User: The target is Cyclophilin-like domain-containing protein.

Target sequence: MTTREIKNGTKINMHFGSTVIPGILNDSEPARELISRLPFTIHASRYEFDVCGVMEKPLSFTDEDLIPGWKNGDIDFTTRGDYFTILFDNEENCYGEFVNLGVIDCEPSTMDSLNGSFDILIELA

Starting antibody Fv, numbered sequentially along each chain (H: heavy, L: light): VH: EVQLQESGPSLVKPSQTLSLTCSVTGDIDKLHLWSWIRKFPGNKLEYMGYINSLGYTLYHPSLKSRISITRDTSKNQYYLQLNSVTTEDTATYYCASDYLDVWGAGTTVTVSS VL: DIVLTQSPATLSVTPGDSVSLSCRASQSVINSLHWYQQKSHESPRLLIKYATESLSGIPSRFSGSGSGTDFTLSINSVETEDFGMYFCQQDRIYPITFGGGTKLEIK

Backbone model:
Amino acid sequence: MTTREIKNGTKINMHFGSTVIPGILNDSEPARELISRLPFTIHASRYEFDVCGVMEKPLSFTDEDLIPGWKNGDIDFTTRGDYFTILFDNEENCYGEFVNLGVIDCEPSTMDSLNGSFDILIELA
Amino acid sequence: EVQLQESGPSLVKPSQTLSLTCSVTGDIDKLHLWSWIRKFPGNKLEYMGYINSLGYTLYHPSLKSRISITRDTSKNQYYLQLNSVTTEDTATYYCASDYLDVWGAGTTVTVSS
Amino acid sequence: DIVLTQSPATLSVTPGDSVSLSCRASQSVINSLHWYQQKSHESPRLLIKYATESLSGIPSRFSGSGSGTDFTLSINSVETEDFGMYFCQQDRIYPITFGGGTKLEIK
């Protein structure tokens, strides 16, 4: 299971082609803003620690939304570069500035089979 | 406007600790990160690390064992300590804010016996 | 580590020329590539952020393009105050790294 627990979250499905990655979004203001946009598609690519794509319309946040690094399994928004990102490795060497939106609802190792680039459809479950 | 100014010794002996201060003035409420960068002879730039508004630090892996970045928010000051210096630490040291968009003037530190 | 390779190492031009400076990343940095100018005895100055974003106070003759691994800084009609060093910097993948620089000098 992921390293963050979310009470009363909003379940989503993220479609990487035929592979569906389930997630749970928290109730923060940035996460609620994301939920209000569902369904939408984002273009993202696989990197060593994450799957990451630029959000054309960034999320709003305040300092209280910032986290001091990621945990593996995070669905995060980066405040630098306006990325939507699913971070699944390397939490012991965190860097950057993040807003946690939620977590994937599967083992982070499930992300190991996803390679290349995707147009990810994100929708309520 | 935000302004940054580095201060500290210009000469440090090998094996000692290099200690520098970054003093910040101006409209600092918008700032989230304070970074230290150094430029070696020969114009090579190295990002050393940062401290953010929540006190979280991140250090260059090659420096992790000997670097410390701290802050005193009541004085708007940020500090660099680099332990066990060698002549290879001779460089111009800069502090910078946020996304490296505002830099201090830099301070040259020579490590020599 | 992401290696940023800048070319050419030196570019000799006459004021009024238009030039392009190249930065190539060893792997994709998406748009997290930034350009700096550093003149002698000065600190670096941010010219372009996120590959293409202009900044207030930077002359419009400076522009950036590219994404992924190949990036270009363009200076339209070089002026005498533009001579100096130019660095690219990425912050997509830790550790943050800088390119080796391009020296823009008078012919």
């Amino acid at each position: 299971m992921t390293t963050r627990e979310i009470k009363n979250g909003t379940k989503i499905n993220m479609h990487f082609g035929s592979t569906v990655i389930p997630g749970i979004l928290n109730d923060s203001e940035p996460a609620r803003e994301l939920i209000s946009r569902l369904p939408f598609t984002i273009h993202a690519s696989r990197y060593e620690f994450d799957v990451c794509g630029v959000m054309e319309k960034p999320l709003s946040f305040t300092d209280e939304d910032l986290i001091p690094g990621w945990k593996n399994g995070d669905i995060d928004f980066t405040t630098r570069g306006d990325y939507f990102t699913i971070l699944f490795d390397n939490e012991e060497n965190c860097y950057g500035e993040f807003v946690n939106l939620g977590v994937i609802d599967c083992e982070p190792s499930t992300m190991d089979s996803l390679n290349g680039s995707f147009d990810i459809l994100i929708e309520l479950a | 406007e935000v302004q940054l100014q580095e201060s500290g010794p210009s000469l440090v002996k090998p094996s000692q600790t290099l200690s520098l201060t970054c003093s910040v003035t101006g409209d600092i409420d918008k700032l989230h990160l304070w970074s230290w960068i150094r430029k070696f002879p020969g114009n090579k730039l190295e990002y050393m690390g940062y401290i953010n508004s929540l006190g979280y630090t991140l250090y260059h892996p090659s420096l992790k064992s000997r670097i410390s970045i701290t802050r005193d928010t009541s004085k708007n000051q940020y500090y660099l300590q680099l332990n066990s210096v060698t002549t290879e630490d001779t460089a111009t040291y800069y502090c910078a804010s946020d996304y490296l968009d505002v830099w201090g003037a830099g301070t040259t530190v020579t490590v020599s016996s | 580590d992401i290696v940023l390779t800048q070319s050419p190492a030196t570019l000799s031009v006459t004021p009024g020329d238009s030039v392009s400076l190249s930065c190539r990343a060893s792997q994709s940095v998406i748009n997290s590539l930034h350009w700096y100018q550093q003149k002698s005895h000065e600190s670096p100055r941010l010219l372009i952020k996120y590959a293409t974003e202009s900044l207030s106070g930077i002359p419009s003759r400076f522009s950036g393009s590219g994404s992924g691994t190949d990036f270009t800084l363009s200076i339209n009609s070089v002026e005498t105050e533009d001579f100096g060093m130019y660095f690219c910097q990425q912050d997509r993948i830790y550790p943050i790294t800088f390119g080796g620089g391009t020296k823009l000098e008078i012919k």

Model: All structures and binding effects here are model predictions, so experiments might show something different.

User: What does H:Asp98→Tyr in CDR-H3 do?

Model: The variant is predicted to bind worse than the starting sequence. The aspartate only grazes target Arg80, whereas tyrosine packs against it, and H:His32 gains contact with target Leu66. Removing a negative charge near an arginine may cost more than the added packing returns.

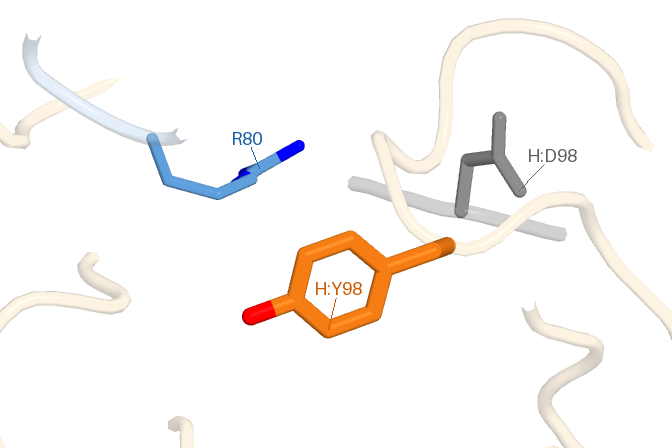
H:Asp98→Tyr beside target Arg80, with the old side chain gray, the new one orange and target residues blue. These views use one predicted model apiece and draw its polar contacts as dashes; the text follows the consensus of the predictions, so the two can differ.

User: What about H:Tyr99→His in CDR-H3 together with L:Ile30→Leu in CDR-L1?

Model: Predicted affinity decreases. Histidine still rests on target Arg80, leucine keeps isoleucine's contacts with target Tyr47, Cys52 and Tyr83, and L:Ser28 adds a hydrogen bond to Tyr47. These contacts do not explain the drop, and either replacement could be responsible.

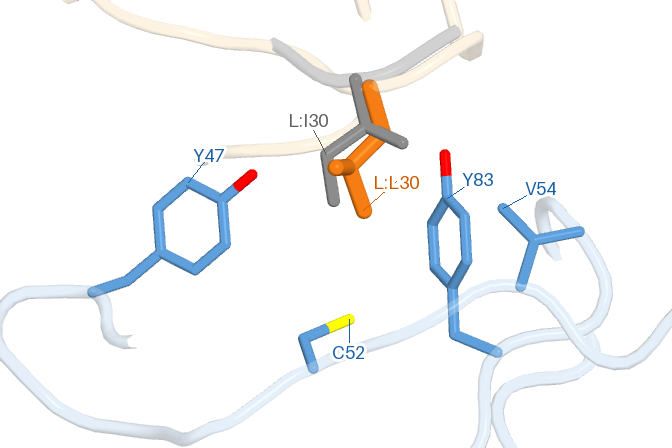
L:Ile30→Leu with target Tyr47, Cys52, Val54 and Tyr83.

User: And H:Leu33→Val in CDR-H1?

Model: This is predicted to be roughly neutral, so the parent sequence stays. Neither side chain touches the target consistently. The salt bridge between L:Asp91 and target Arg80 disappears, which suggests that this pairing is dispensable here.

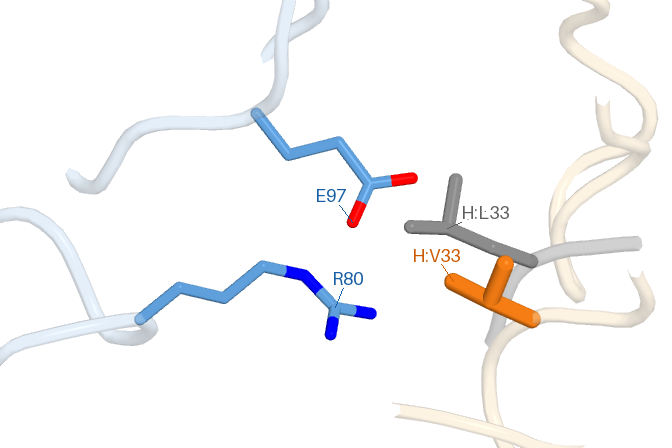
H:Leu33→Val with target Arg80 and Glu97.

User: How does H:Ser53→Tyr in CDR-H2 fare with L:Ile96→Pro in CDR-L3?

Model: The pair is predicted to bind better and becomes the parent sequence. Neither original residue has a steady target contact. Now the proline packs against target Tyr95, while the tyrosine brushes target Pro68 and Glu97. H:Tyr99 gains packing on target Gly96 and a hydrogen bond to Glu97, and H:Asp101 forms a salt bridge with target Arg80.

In exchange, L:Asp91 loses its bridge to Arg80, H:Leu58 leaves Tyr95, and L:Arg92 leaves target Tyr83. A closer fit around the target's Tyr95 loop may be the benefit, but the two replacements cannot be credited separately.

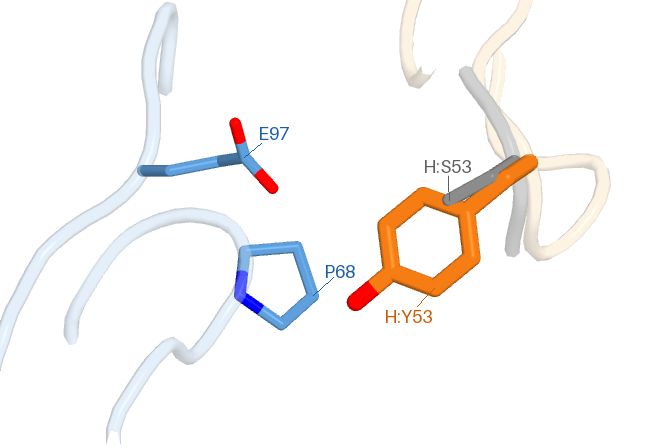
H:Ser53→Tyr near target Pro68 and Glu97, with the old binder superimposed on the new pose.

User: What happens with L:Ile30→Thr?

Model: It scores below the parent sequence. Isoleucine spans target Tyr47, Cys52 and Tyr83, but threonine reaches only Tyr47. L:Ser32 also loses its hydrogen bonds to Tyr83, and L:Arg92 leaves Cys52, although new contacts form with target Phe49 and Asn93. This largely nonpolar patch probably suits a larger, more hydrophobic side chain than threonine.

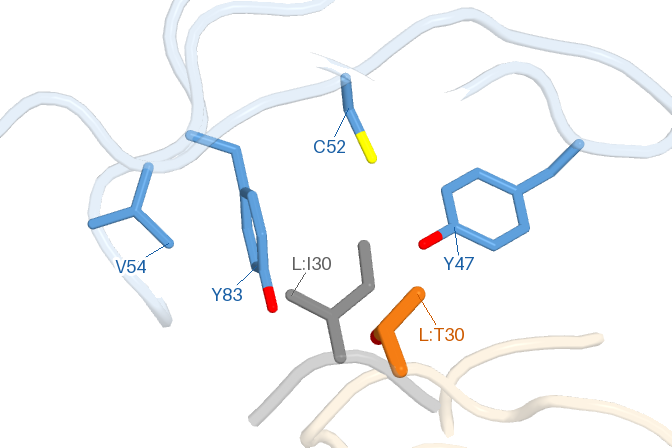
L:Ile30→Thr with target Tyr47, Cys52, Val54 and Tyr83.

User: What about H:Tyr50→Trp in CDR-H2?

Model: Predicted affinity is far lower. The tyrosine hydrogen-bonds to the backbone of target Cys94 and lies against target Tyr95. The tryptophan variant has no reliable pose, so its contacts are unknown. Plausibly the larger ring fits poorly and cannot stand in for the hydroxyl.

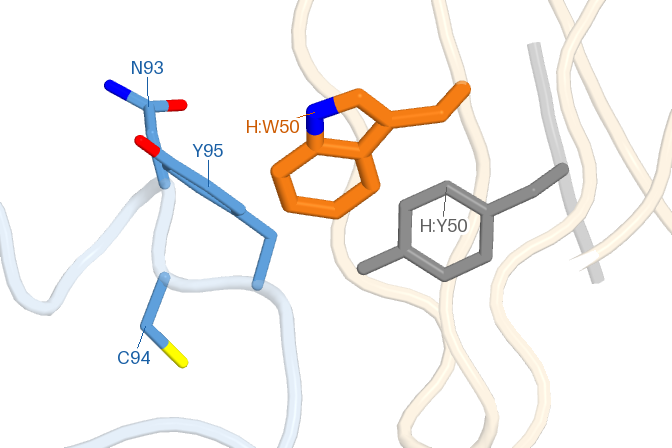
H:Tyr50→Trp with target Asn93, Cys94 and Tyr95.

User: And H:Leu58→Lys, in the same loop?

Model: The variant is predicted to bind much worse. Leucine packs against target Asn93 and Cys94, while lysine only skims target Asn90 and Asn93. L:Asp91 and L:Pro96 both lose contact with target Tyr95, and H:Tyr99 loses a hydrogen bond to target Glu97. Trading a compact nonpolar side chain for a flexible charged one appears to loosen the hold on this whole loop.

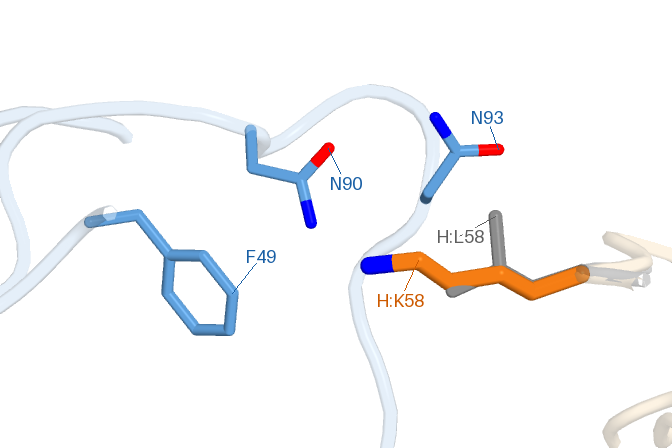
H:Leu58→Lys with target Phe49, Asn90 and Asn93, the old binder overlaid on the new pose.

User: What comes of H:Tyr99→Asn combined with L:Asp91→Asn in CDR-L3?

Model: Together they are predicted to be strongly deleterious, and the complex cannot be placed with confidence. In the parent sequence, H:Tyr99 packs on target Arg80, Tyr95 and Gly96 and hydrogen-bonds to both the backbone and side chain of Glu97. L:Asp91 also touches Tyr95. Asparagine is probably too small to cover the tyrosine's contacts, but the lost charge at L:91 could matter too.

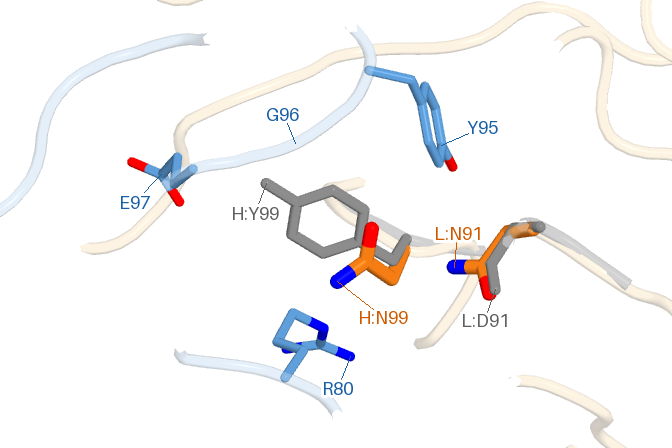
H:Tyr99→Asn and L:Asp91→Asn with target Arg80, Tyr95, Gly96 and Glu97, the variant overlaid on the earlier design's pose.

User: What does L:Arg92→Val in CDR-L3 do?

Model: Predicted affinity decreases sharply, and no dependable pose emerges. The arginine forms a salt bridge with target Asp50 and packs on Cys52, both in a strand. Short, nonpolar valine offers the aspartate no bonding partner, which may account for the loss.

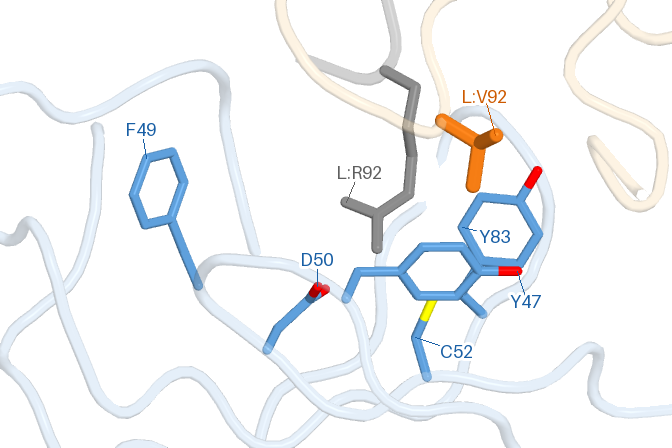
L:Arg92→Val with target Tyr47, Phe49, Asp50, Cys52 and Tyr83.

User: And L:Arg92→Leu?

Model: This variant scores far below the parent sequence. Leucine settles against target Tyr47 and Tyr83, giving up Asp50 and Cys52. H:Leu58 gains contact with target Tyr95, but H:Tyr99 loses its packing on Tyr95 and Gly96 and its bond to the Glu97 backbone. Hydrophobic packing seems a poor substitute for a polar link to Asp50.

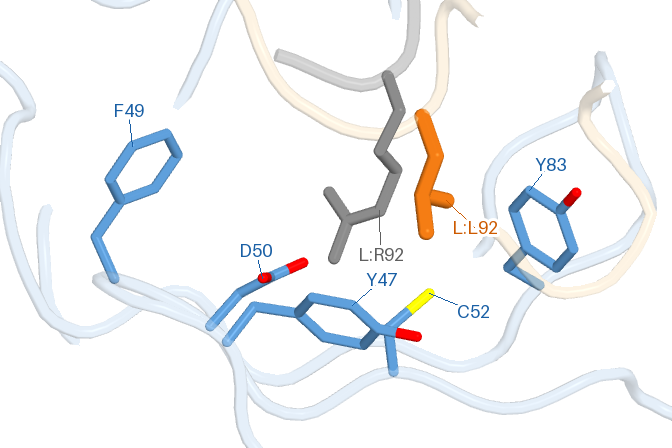
L:Arg92→Leu with target Tyr47, Phe49, Asp50, Cys52 and Tyr83.

User: How about L:Asp91→Gln?

Model: It is predicted to bind far worse. The aspartate packs on target Tyr95, whereas glutamine finds no lasting contact. Hydrogen bonds from H:Tyr50 to the target Cys94 backbone and from L:Ser32 to target Tyr83 also vanish. This parent sequence has no salt bridge at L:91 to lose, so the cause may be the longer side chain's fit or the missing negative charge near target Arg80.

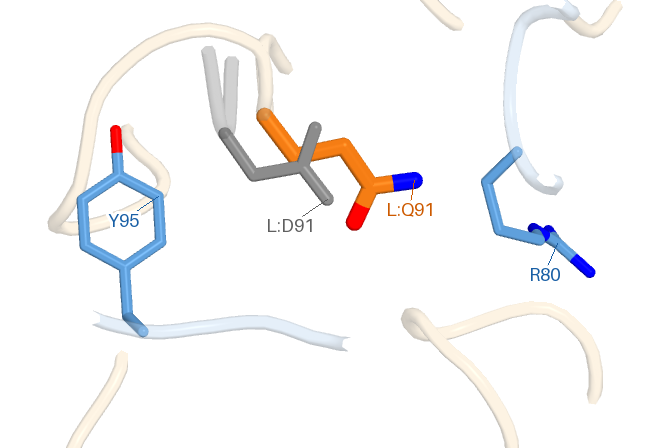
L:Asp91→Gln with target Arg80 and Tyr95.

User: What is the effect of H:Asp101→Trp in CDR-H3?

Model: Predicted affinity is much lower. The salt bridge to target Arg80 goes, and tryptophan makes no steady target contact. H:His32 and H:Tyr50 lose their hydrogen bonds to target Glu97 and Cys94 respectively, and H:Leu58 shifts from target Asn93 to Tyr95. A bulky, uncharged ring may disturb how the heavy chain sits.

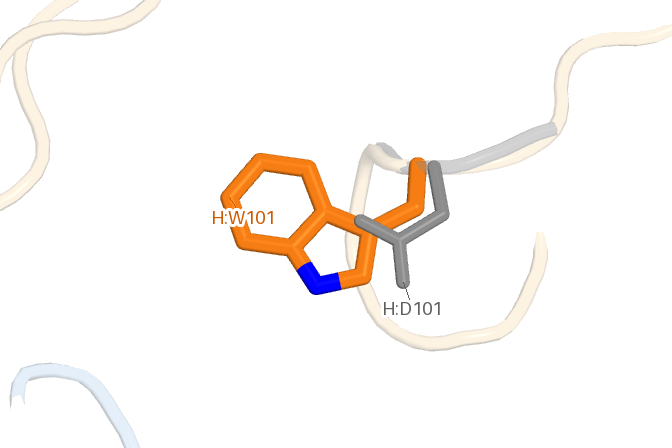
H:Asp101→Trp, with the old binder overlaid on the new pose and no target residue near enough to draw.

User: And H:Asp101→Glu?

Model: Predicted affinity increases, and this becomes the parent sequence. Glutamate also has no steady target contact, but L:Asp91 takes over the salt bridge with target Arg80. L:Tyr94 gains packing on target Asn93, while H:Tyr99 loses a bond to the target Glu97 backbone. The benefit therefore looks indirect. The broken bridge alone is unlikely to explain tryptophan's result, so charge or size at H:101 probably matters.

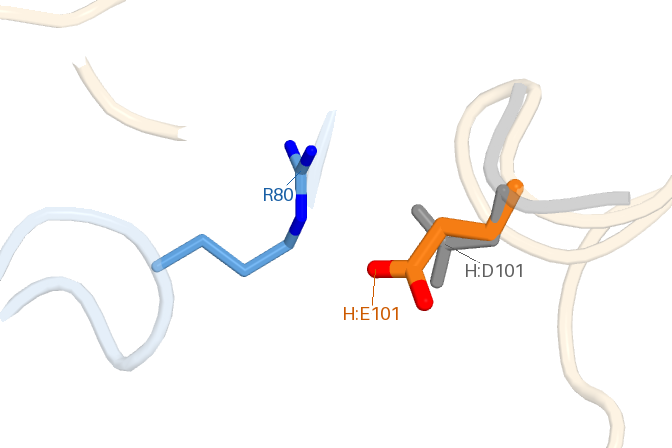
H:Asp101→Glu with target Arg80.

User: What about L:Asn31→Gln in CDR-L1?

Model: The replacement is predicted to be beneficial and is carried forward. Asparagine's packing and hydrogen bonds all involve target Tyr83. Glutamine gives up the side-chain bond to Tyr83 but keeps the backbone bond and the packing. It also touches target Val54 and hydrogen-bonds to the backbone of target Gly81. The extra methylene apparently lets the amide reach a new partner while adding nonpolar contact.

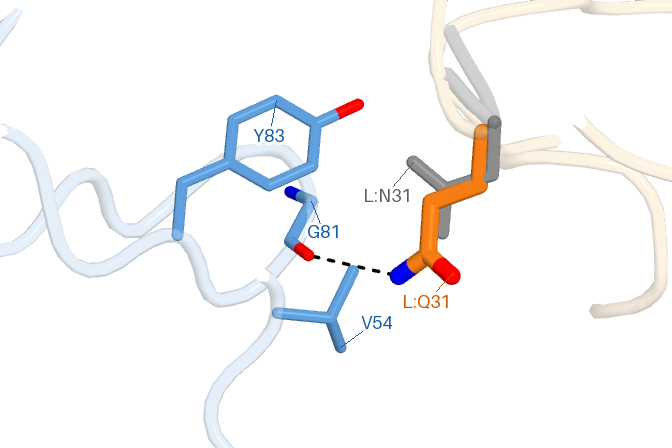
L:Asn31→Gln with target Val54, Gly81 and Tyr83.

User: How does L:Tyr50→Gln in CDR-L2 do alongside L:Arg92→Tyr?

Model: The variant scores about level with the parent sequence, which is retained. Glutamine keeps contact with target Arg80 but not Gly81. The new tyrosine trades arginine's salt bridge and Cys52 contact for hydrogen bonds to target Asp50 and the Glu48 backbone, plus packing along Glu48, Phe49 and Asp50.

L:Ile93 also reaches Glu48, but L:Ile30 leaves target Tyr83, L:Gln31 leaves target Val54, and H:Tyr99 loses a bond to target Glu97. Unlike valine and leucine, tyrosine still gives Asp50 a polar partner, which may be why it is tolerated, though the two replacements could be offsetting each other.

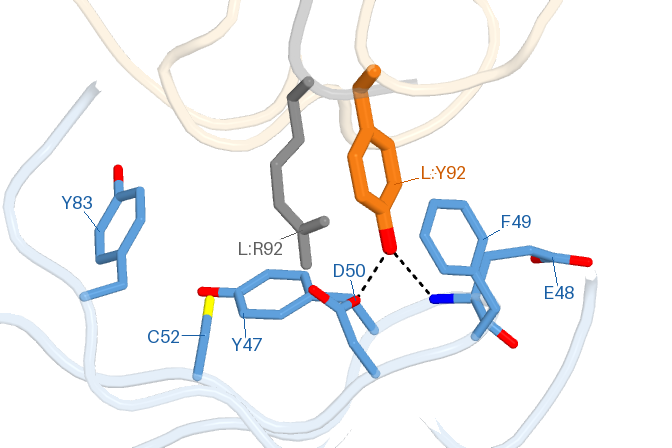
L:Arg92→Tyr with target Tyr47, Glu48, Phe49, Asp50, Cys52 and Tyr83.

User: What about L:Ser28→Asn in CDR-L1 with L:Ile93→Thr in CDR-L3?

Model: This pair is predicted to bind worse. Asparagine packs on target Tyr47, which serine only grazes. However, threonine keeps little of isoleucine's contact with target Phe49, and L:Arg92 slips off target Cys52. The lost hydrophobic packing may outweigh the gain, although neither replacement is tested alone.

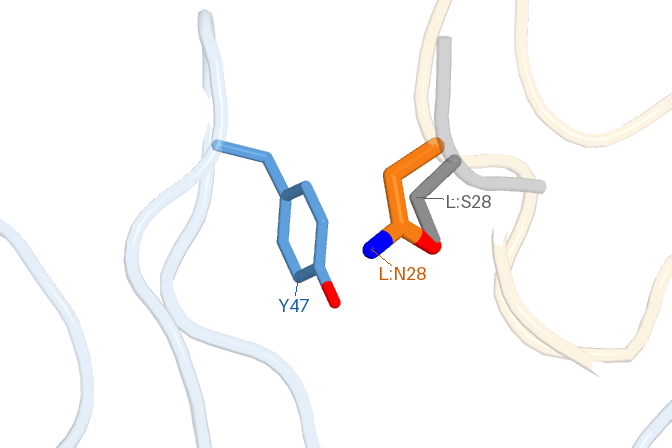
L:Ser28→Asn beside target Tyr47.

User: Which design is best overall?

Model: The one carrying H:Ser53→Tyr, H:Asp101→Glu, L:Asn31→Gln and L:Ile96→Pro. It is predicted to bind far better than the starting sequence, with a confidently modelled interface.

Final sequence: VH: EVQLQESGPSLVKPSQTLSLTCSVTGDIDKLHLWSWIRKFPGNKLEYMGYINYLGYTLYHPSLKSRISITRDTSKNQYYLQLNSVTTEDTATYYCASDYLEVWGAGTTVTVSS VL: DIVLTQSPATLSVTPGDSVSLSCRASQSVIQSLHWYQQKSHESPRLLIKYATESLSGIPSRFSGSGSGTDFTLSINSVETEDFGMYFCQQDRIYPPTFGGGTKLEIK

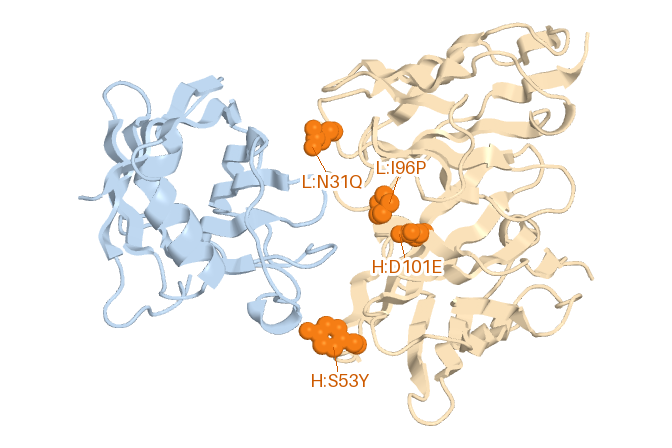
The whole final complex, with the target pale blue, the binder pale orange and side chains that differ from the start as orange spheres.

User: What does this target want from a binder?

Model: The predictions favor a close fit around the target loop from Asn93 to Glu97. H:Tyr50 and H:Tyr99 combine aromatic packing on Tyr95 with hydrogen bonds to the loop, L:Tyr94 and L:Pro96 also press on Tyr95, and nonpolar H:Leu58 covers Asn93. Around target Arg80, they favor keeping H:98, H:101 and L:91 acidic, with glutamate at H:101, even though only L:Asp91 forms a salt bridge in the final design.

On the target's strands, they favor hydrophobic isoleucine at L:30 against Cys52 and Tyr83, glutamine at L:31 reaching Val54 and nearby Gly81, and a long polar partner for Asp50 at L:92, either arginine or possibly tyrosine. Isoleucine at L:93 appears to suit target Phe49.

They disfavor tryptophan at H:50 or H:101, lysine at H:58, threonine at L:30, glutamine at L:91, and valine or leucine at L:92. Added packing is not enough in these models when it costs a useful charge or displaces contacts elsewhere.